Minibinder substitutions against a Wzt C-terminal domain-containing protein

The target was a Wzt C-terminal domain-containing protein from Enterobacteriaceae, possibly a single domain of it. The site lay across several strands and nearby loops, mixing nonpolar patches with polar and charged side chains.

Target sequence: MESINSTIKERISYVIPISYSDDESGLPVLVYEFDDWVGEADISFGIYFIGLRSNKTYITIITVSNNENILIATDSDEFNNRRAFKVGEALDGENIVSASLKVNFNNVKVEKPGIYEVEAALIDGETKKVLNVTRSYFDIKPSGMIRNEFRESR

Starting binder, 89 residues: SDVEEYIDKIQKLVDKYKKSGGILNKKQRYILKHQLILLMGELVQLADAGIFVEEIEKLLDEMHKIDVEKLTVEEVEEVLKKVKEVLNQ

Modelled complex:
């Protein structure tokens, strides 16, 4: 009887905007800066999965948008927002696996500053059924607009 | 709700694409498909919470059959209509 493992839901625990820089990679980020005269930003996300099955193929799709603009929403020459991956083979009979991905997008064209959302979808690679979605919010501002409000008070 | 937010977002995209002639290019089809995938994920969360389970499962089966290479604005609007009907019962 396959009862307990069949009831564990495959989920995205969270998608986190993170620092783009390799030297400070993995740190959560609230605000990305962009270059005003070019209108571009470097953005990065960590995507964290729980409840995955070993030896199974999954697809994740990442979009970045706000109310009016979609910055990243398609698999194109500029951005690859789709990742297909196979959870590794179990060495000692592990059936349920936690995993993560880091996804970098360089020189994303930003028409307007403001609050954006990143959305991640987890898809069963065999059935193509959508298993879970989640989202986070972040800010994009022109260089030099980040102010003292980010300092901690004492 | 999150479902209603995605309905509105997708409808705005459809309205924008209709103004441009209504025939979707490849980029627009994939943008709409990816937004529909996000809508499907929100529907899964409602069904997991026990809300409208049978109706949502039927919708999800239909939405999984959507062929992105043949996607039309009319097909997207029909999907949005069906989602709204489920939510408003």
């Amino acid at each position: 009887m396959e009862s307990i493992n069949s009831t564990i839901k495959e989920r995205i625990s969270y998608v986190i905007p993170i620092s783009y820089s390799d030297d400070e990679s993995g740190l959560p980020v609230l605000v990305y800066e962009f270059d005003d005269w070019v209108g571009e930003a470097d953005i990065s996300f960590g995507i964290y999965f729980i409840g995955l099955r070993s030896n199974k193929t999954y697809i994740t799709i990442i979009t970045v948008s706000n109310n009016e603009n979609i910055l990243i929403a398609t698999d194109s020459d500029e951005f690859n927002n789709r990742r297909a991956f196979k959870v590794g083979e179990a060495l000692d009979g592990e059936n349920i696996v936690s995993a993560s991905l880091k996804v970098n997008f360089n020189n994303v064209k930003v028409e307007k500053p403001g609050i954006y959302e990143v959305e991640a979808a987890l898809i069963d690679g065999e059935t193509k059924k959508v298993l879970n979605v989640t989202r986070s919010y972040f800010d994009i501002k022109p260089s030099g607009m980040i102010r003292n409000e980010f300092r901690e008070s004492r | 709700s999150d479902v209603e937010e995605y309905i509105d977002k997708i409808q705005k995209l459809v309205d924008k694409y209709k103004k441009s002639g209504g025939i979707l290019n490849k980029k627009q089809r994939y943008i709409l498909k990816h937004q529909l995938i996000l809508l499907m994920g929100e529907l899964v969360q409602l069904a997991d919470a026990g809300i409208f389970v049978e109706e949502i499962e039927k919708l999800l089966d239909e939405m999984h059959k959507i062929d992105v290479e043949k996607l039309t604005v009319e097909e997207v609007e029909e999907v949005l209509k069906k989602v709204k009907e489920v939510l408003n019962q």

All structures and changes in binding came from computational prediction, and none was measured in the lab.

At the start, binder helix 1 met the charged part of the target's strands, with D2 and E5 paired to target R135, and Y6 and K9 engaging target E119. Helix 2 ran from the target loop around T74 to the strand bearing V130 and V133. H64 on helix 3 reached target K128 and K129. Each step was made on the current lead, the best design up to that point.

Step 1 tried Y6H on helix 1. With it in place, the binder was predicted to bind the target far worse. The tyrosine had rested against target E119 and hydrogen-bonded to it, whereas the variant could not be placed reliably on the target. The shorter histidine may have failed to supply a contact that this version of the interface relied on.

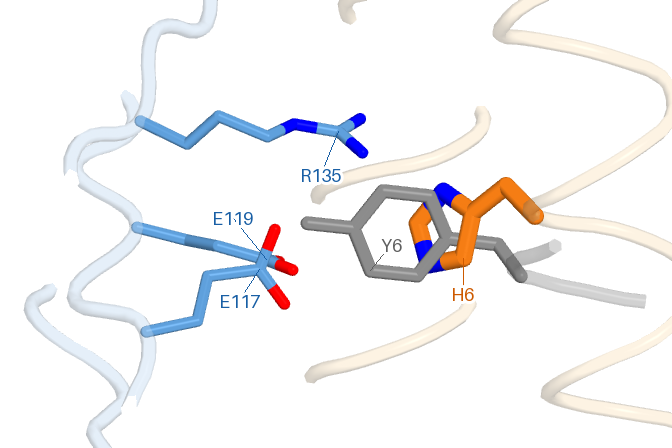
Y6H beside target E117, E119 and R135, with the old side chain gray, the new one orange and target residues blue. Throughout, dashed lines are the polar contacts of just the one model drawn; the text goes by what most predictions agree on, which may be fewer bonds.

Step 2 combined H34Q/Q35H on helix 2. For this variant, the modelled interface was far weaker. Binder H34 had lain against target I61, A73 and T74 and hydrogen-bonded to the A73 backbone, while Q35 only grazed target T63 and I70. No dependable binding arrangement emerged. Losing the fit of the ring at position 34 was one possible cause, but the substitutions could not be judged separately.

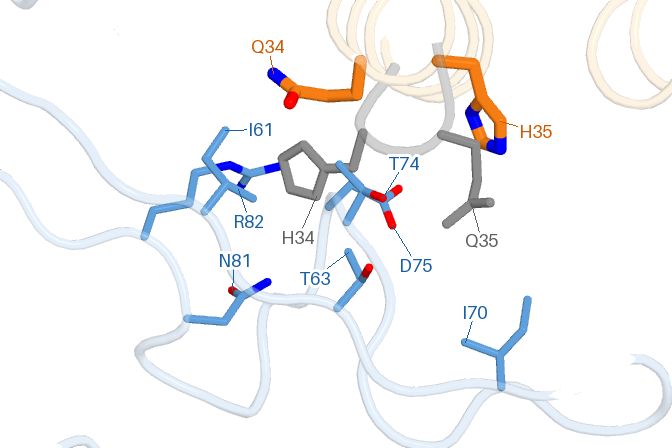
H34Q/Q35H among target I61, T63, I70, T74, D75, N81 and R82.

Step 3 made K9N on binder helix 1. Its predicted affinity came out far behind the current lead's. The lysine had formed salt bridges with target E117 and E119 and a hydrogen bond with target S65. Asparagine is shorter and uncharged, so it probably could not span this acidic patch, and the variant had no convincing position on the target.

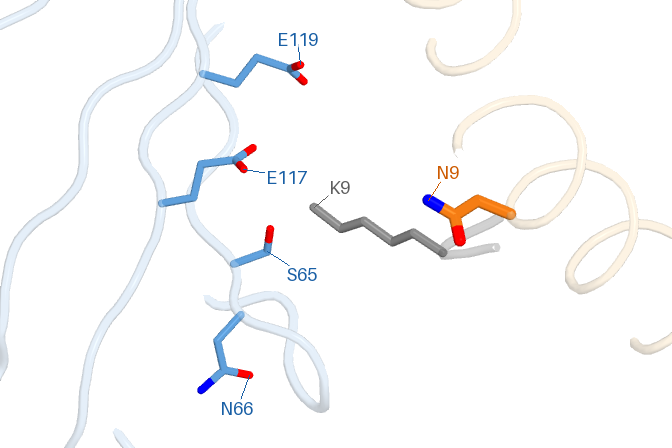
Binder K9N near target S65, N66, E117 and E119.

Step 4 introduced I31K on helix 2. With lysine there, the binder was expected to bind far worse. The isoleucine had only brushed target I70, A73 and T74, yet the variant yielded no trustworthy complex. Such light contacts did not explain so large a loss, although a charge confined near the partly nonpolar loop could have been costly. The starting design remained the current lead.

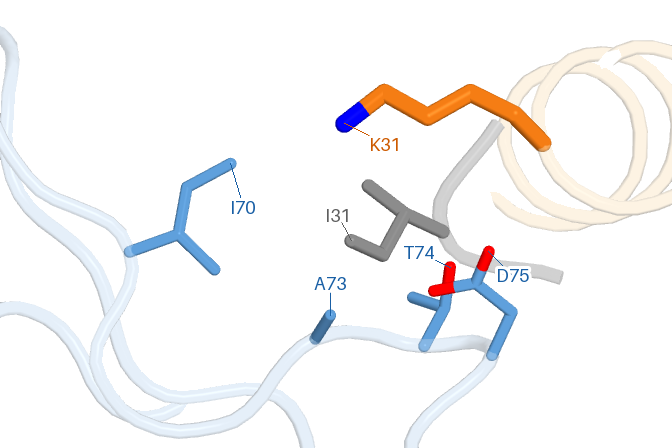
I31K beside target I70, A73, T74 and D75.

Step 5 tried E42Y on helix 2. The interface of this variant was predicted to bind better. The glutamate had simply leaned on target V133. Tyrosine kept that contact, lay against target R135 and hydrogen-bonded to both target E119 and R135, although binder I37 lost touch with target I123. A ring tipped with a hydroxyl seemed suited to this border between nonpolar and charged surface, and removing an acid near E119 may also have helped. E42Y was carried forward.

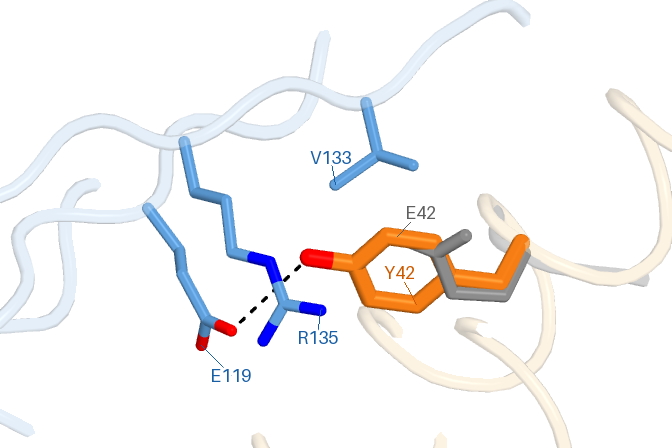
E42Y with target E119, V133 and R135.

Step 6 made H34D on helix 2. Set against the current lead, its computed affinity came out ahead. In that lead, the histidine sat against target I61 and T74. Aspartate nestled against target T63 and T74, hydrogen-bonded to the T74 backbone and side chain and to N81, and formed a salt bridge with R82. Binder Y30 also regained contact with target T74, while Y42 no longer lay against target R135. A compact carboxylate appeared to suit the loop's hydrogen-bond donors, and H34D joined E42Y in the current lead.

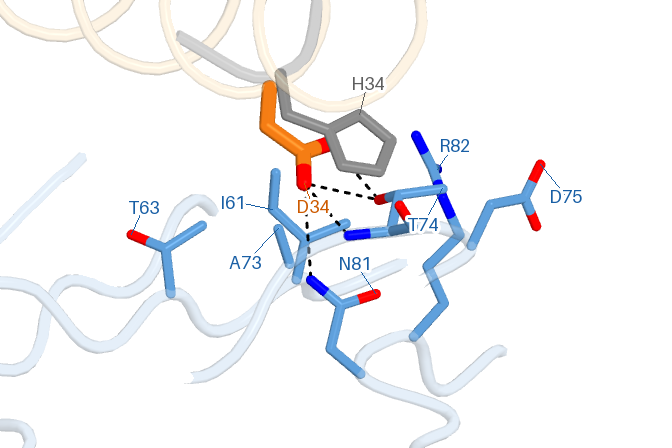
H34D among target I61, T63, A73, T74, D75, N81 and R82.

Step 7 changed the same position with D34K. With this substitution, the binder was predicted to bind far worse, and its placement became uncertain. Lysine cannot accept hydrogen bonds as the aspartate could around target T74 and N81. Its length and its positive charge near target R82 probably added to the mismatch.

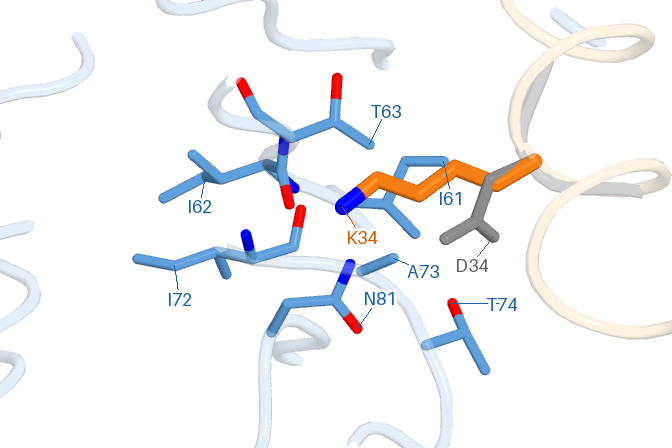
D34K laid onto the earlier design's pose, with target I61, I62, T63, I72, A73, T74 and N81.

Step 8 tried L87I on helix 4. For this variant, modelled binding was essentially no different. Neither side chain made lasting contact with the target, and the exchange preserved size and nonpolar character. Binder L38 lost its contact with target T63 at no evident cost. The current lead kept L87.

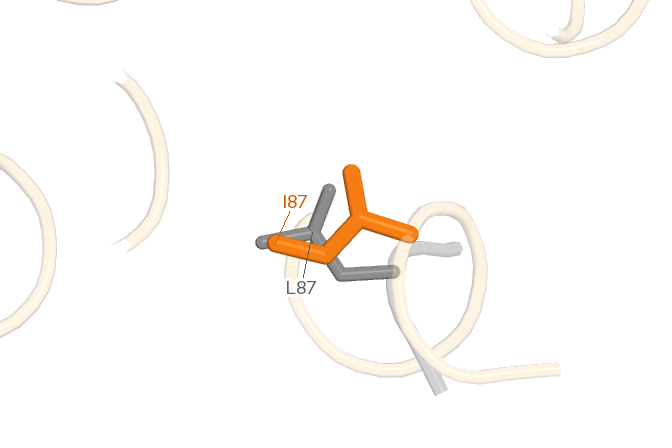
L87I, with no target residue close enough to be drawn.

Step 9 made Y30H on helix 2. Its predicted affinity came out about even with the current lead's. Tyrosine had covered target T74 and D75, while histidine reached only T74. The extra reach to D75 therefore seemed to add little, and the substitution was not retained.

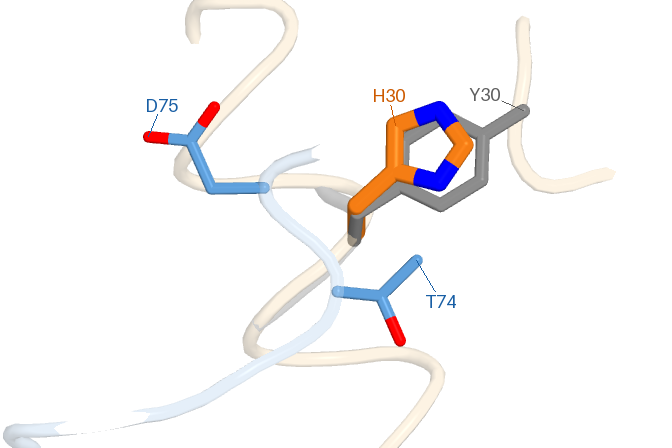
Y30H next to target T74 and D75.

Step 10 introduced D34G on helix 2. With glycine in place, the binder was expected to bind worse. The aspartate's contacts with target T63, T74, N81 and R82 disappeared. Binder K9 also lost its salt bridge to target E119, and I37 came away from target I61. The missing side chain was the likeliest cause, though glycine may also have loosened the helix. D34 stayed.

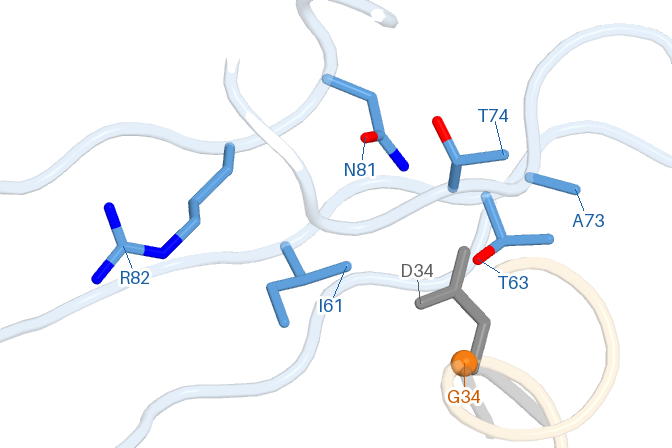
D34G among target I61, T63, A73, T74, N81 and R82.

Step 11 tried E5D on helix 1. The variant's interface was computed to bind about as well as before. Glutamate had formed a salt bridge with target R135 but also sat near the like charge of target E117. The shorter aspartate only skimmed R135, so the loss of an attraction and of a repulsion may have cancelled out. The current lead kept E5.

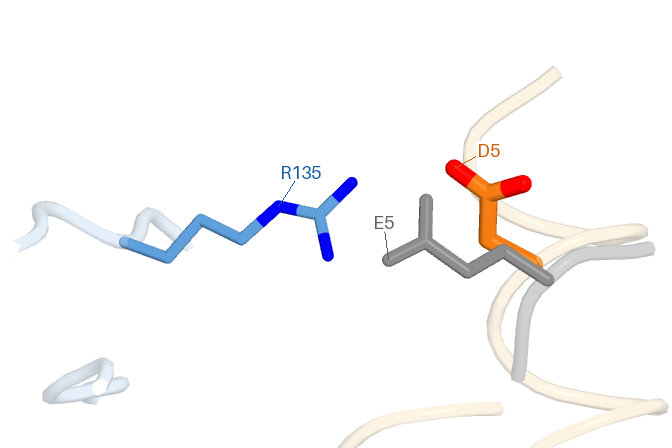
E5D beside target R135.

Step 12 combined Y6S/S20E on helix 1. In predicted affinity, this variant came out ahead of the current lead. Serine gave up the tyrosine's hydrogen bond and close fit with target E119, and position 20 had no lasting target contact before or after. Elsewhere, binder E5 was no longer close to target E117, and D34 lost its hydrogen bond to target N81.

These contacts did not clearly explain the gain, though reduced repulsion may have contributed, and neither substitution could be credited alone. The contrast with Y6H suggested that context mattered: binder Y42 now hydrogen-bonded to target E119 and may have made Y6 dispensable. Serine might also simply have fitted where histidine did not. Both substitutions were carried forward.

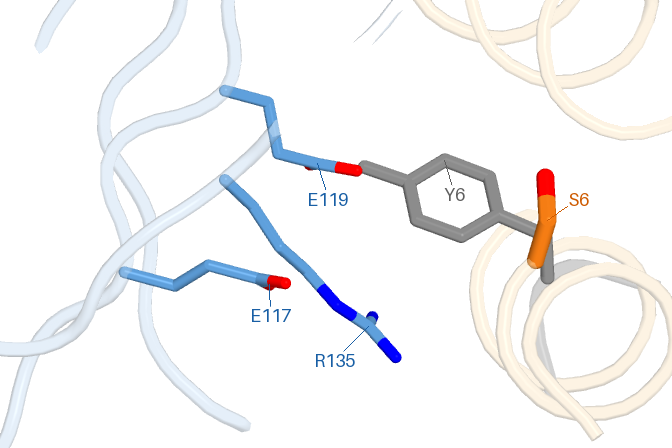
Y6S near target E117, E119 and R135.

Step 13 paired K26I/V44I on helix 2. With both in place, the binder was predicted to bind far worse. K26 had lightly touched target D75, and I26 had no regular partner. V44 had grazed target V130 and L131, whereas I44 pressed against target K128 and K129 in a shifted complex. Binder K16 gained contact with target E68 and N69, and I31 with target I70. However, binder D2 lost its salt bridge to target R135, K9 its hydrogen bond to target S65, and Y30 its contact with target T74. The new packing apparently did not repay those losses, and either substitution could have caused the shift.

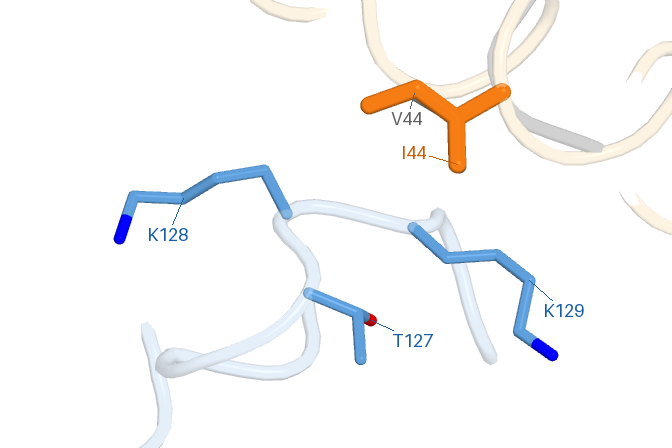
V44I with target T127, K128 and K129, the old binder laid onto the new pose.

Step 14 made E5V/K12N on helix 1. For this variant, the modelled interface bound much the same. Valine replaced the salt bridge to target R135 with a glancing contact, and asparagine lost the lysine's slight touch on target N67. Binder Q45 settled against target V133. The E5 salt bridge seemed expendable, perhaps because binder D2 also paired with R135. Neither substitution was kept.

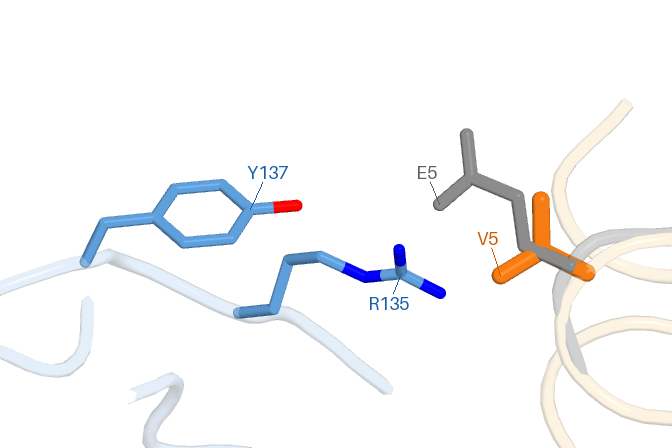
E5V beside target R135 and Y137.

Step 15 tried K12M on helix 1. Its computed affinity came out roughly level with the current lead's. Where lysine had brushed target N67, methionine rested on target E68. Binder Q45 again settled against target V133, while D48 fitted less closely against the target's K9. These small exchanges suggested a tolerant edge of the interface, and the current lead was unchanged.

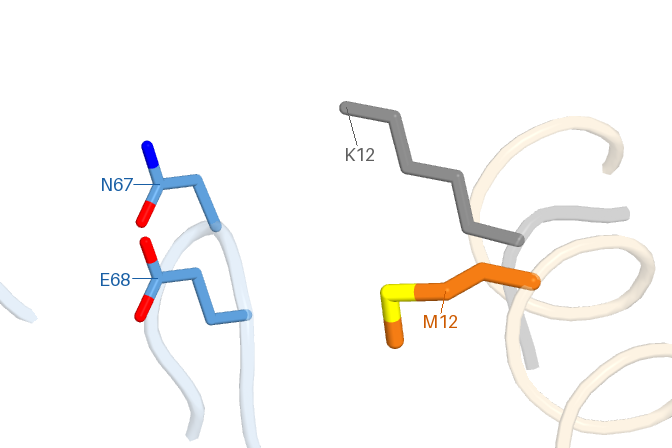
K12M next to target N67 and E68.

Step 16 introduced L38N on helix 2. With asparagine there, the binder was predicted to bind far worse. Leucine had lain against target T63 and E119 on the face of the strands, and the variant found no reliable binding position. A polar amide probably could not replace that nonpolar bulk, and would be costly to bury without hydrogen-bond partners. L38 was kept.

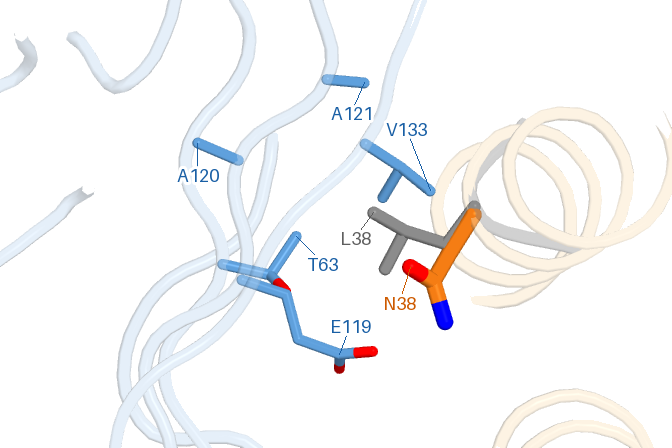
L38N laid onto the earlier design's pose, with target T63, E119, A120, A121 and V133.

The best design overall carried Y6S/S20E/H34D/E42Y. It was predicted to bind far better than the start, and its interface was modelled with confidence.

Final sequence: SDVEESIDKIQKLVDKYKKEGGILNKKQRYILKDQLILLMGYLVQLADAGIFVEEIEKLLDEMHKIDVEKLTVEEVEEVLKKVKEVLNQ

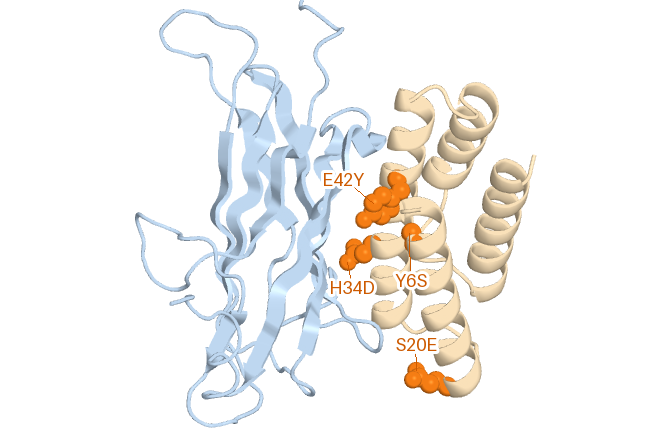
The whole final complex, with the target pale blue, the binder pale orange and the side chains that differ from the start as orange spheres.

Taken together, the predictions favored an interface carried by binder positions 9, 34, 38 and 42. Position 9 called for a long, positive side chain reaching target S65, E117 and E119. Position 34 did best as a short acid hydrogen-bonded to target T74, although its links to target N81 and R82 did not persist in the final model. Position 38 favored nonpolar leucine against the strands, and position 42 a tyrosine that covered target V133 and hydrogen-bonded to E119. Around these, binder L13, I37 and M40 met target I70, I61 and V130, and binder D2 and D48 paired with target R135 and K9, though none of these positions was varied.

The predictions tolerated the substitutions tried at binder positions 5, 12, 30 and 87. They disfavored asparagine at 9 or 38, lysine at 31 or 34, glycine at 34, and the pairs H34Q/Q35H and K26I/V44I. At position 6 they disfavored histidine in the starting design, but favored serine together with E20 once D34 and Y42 were present.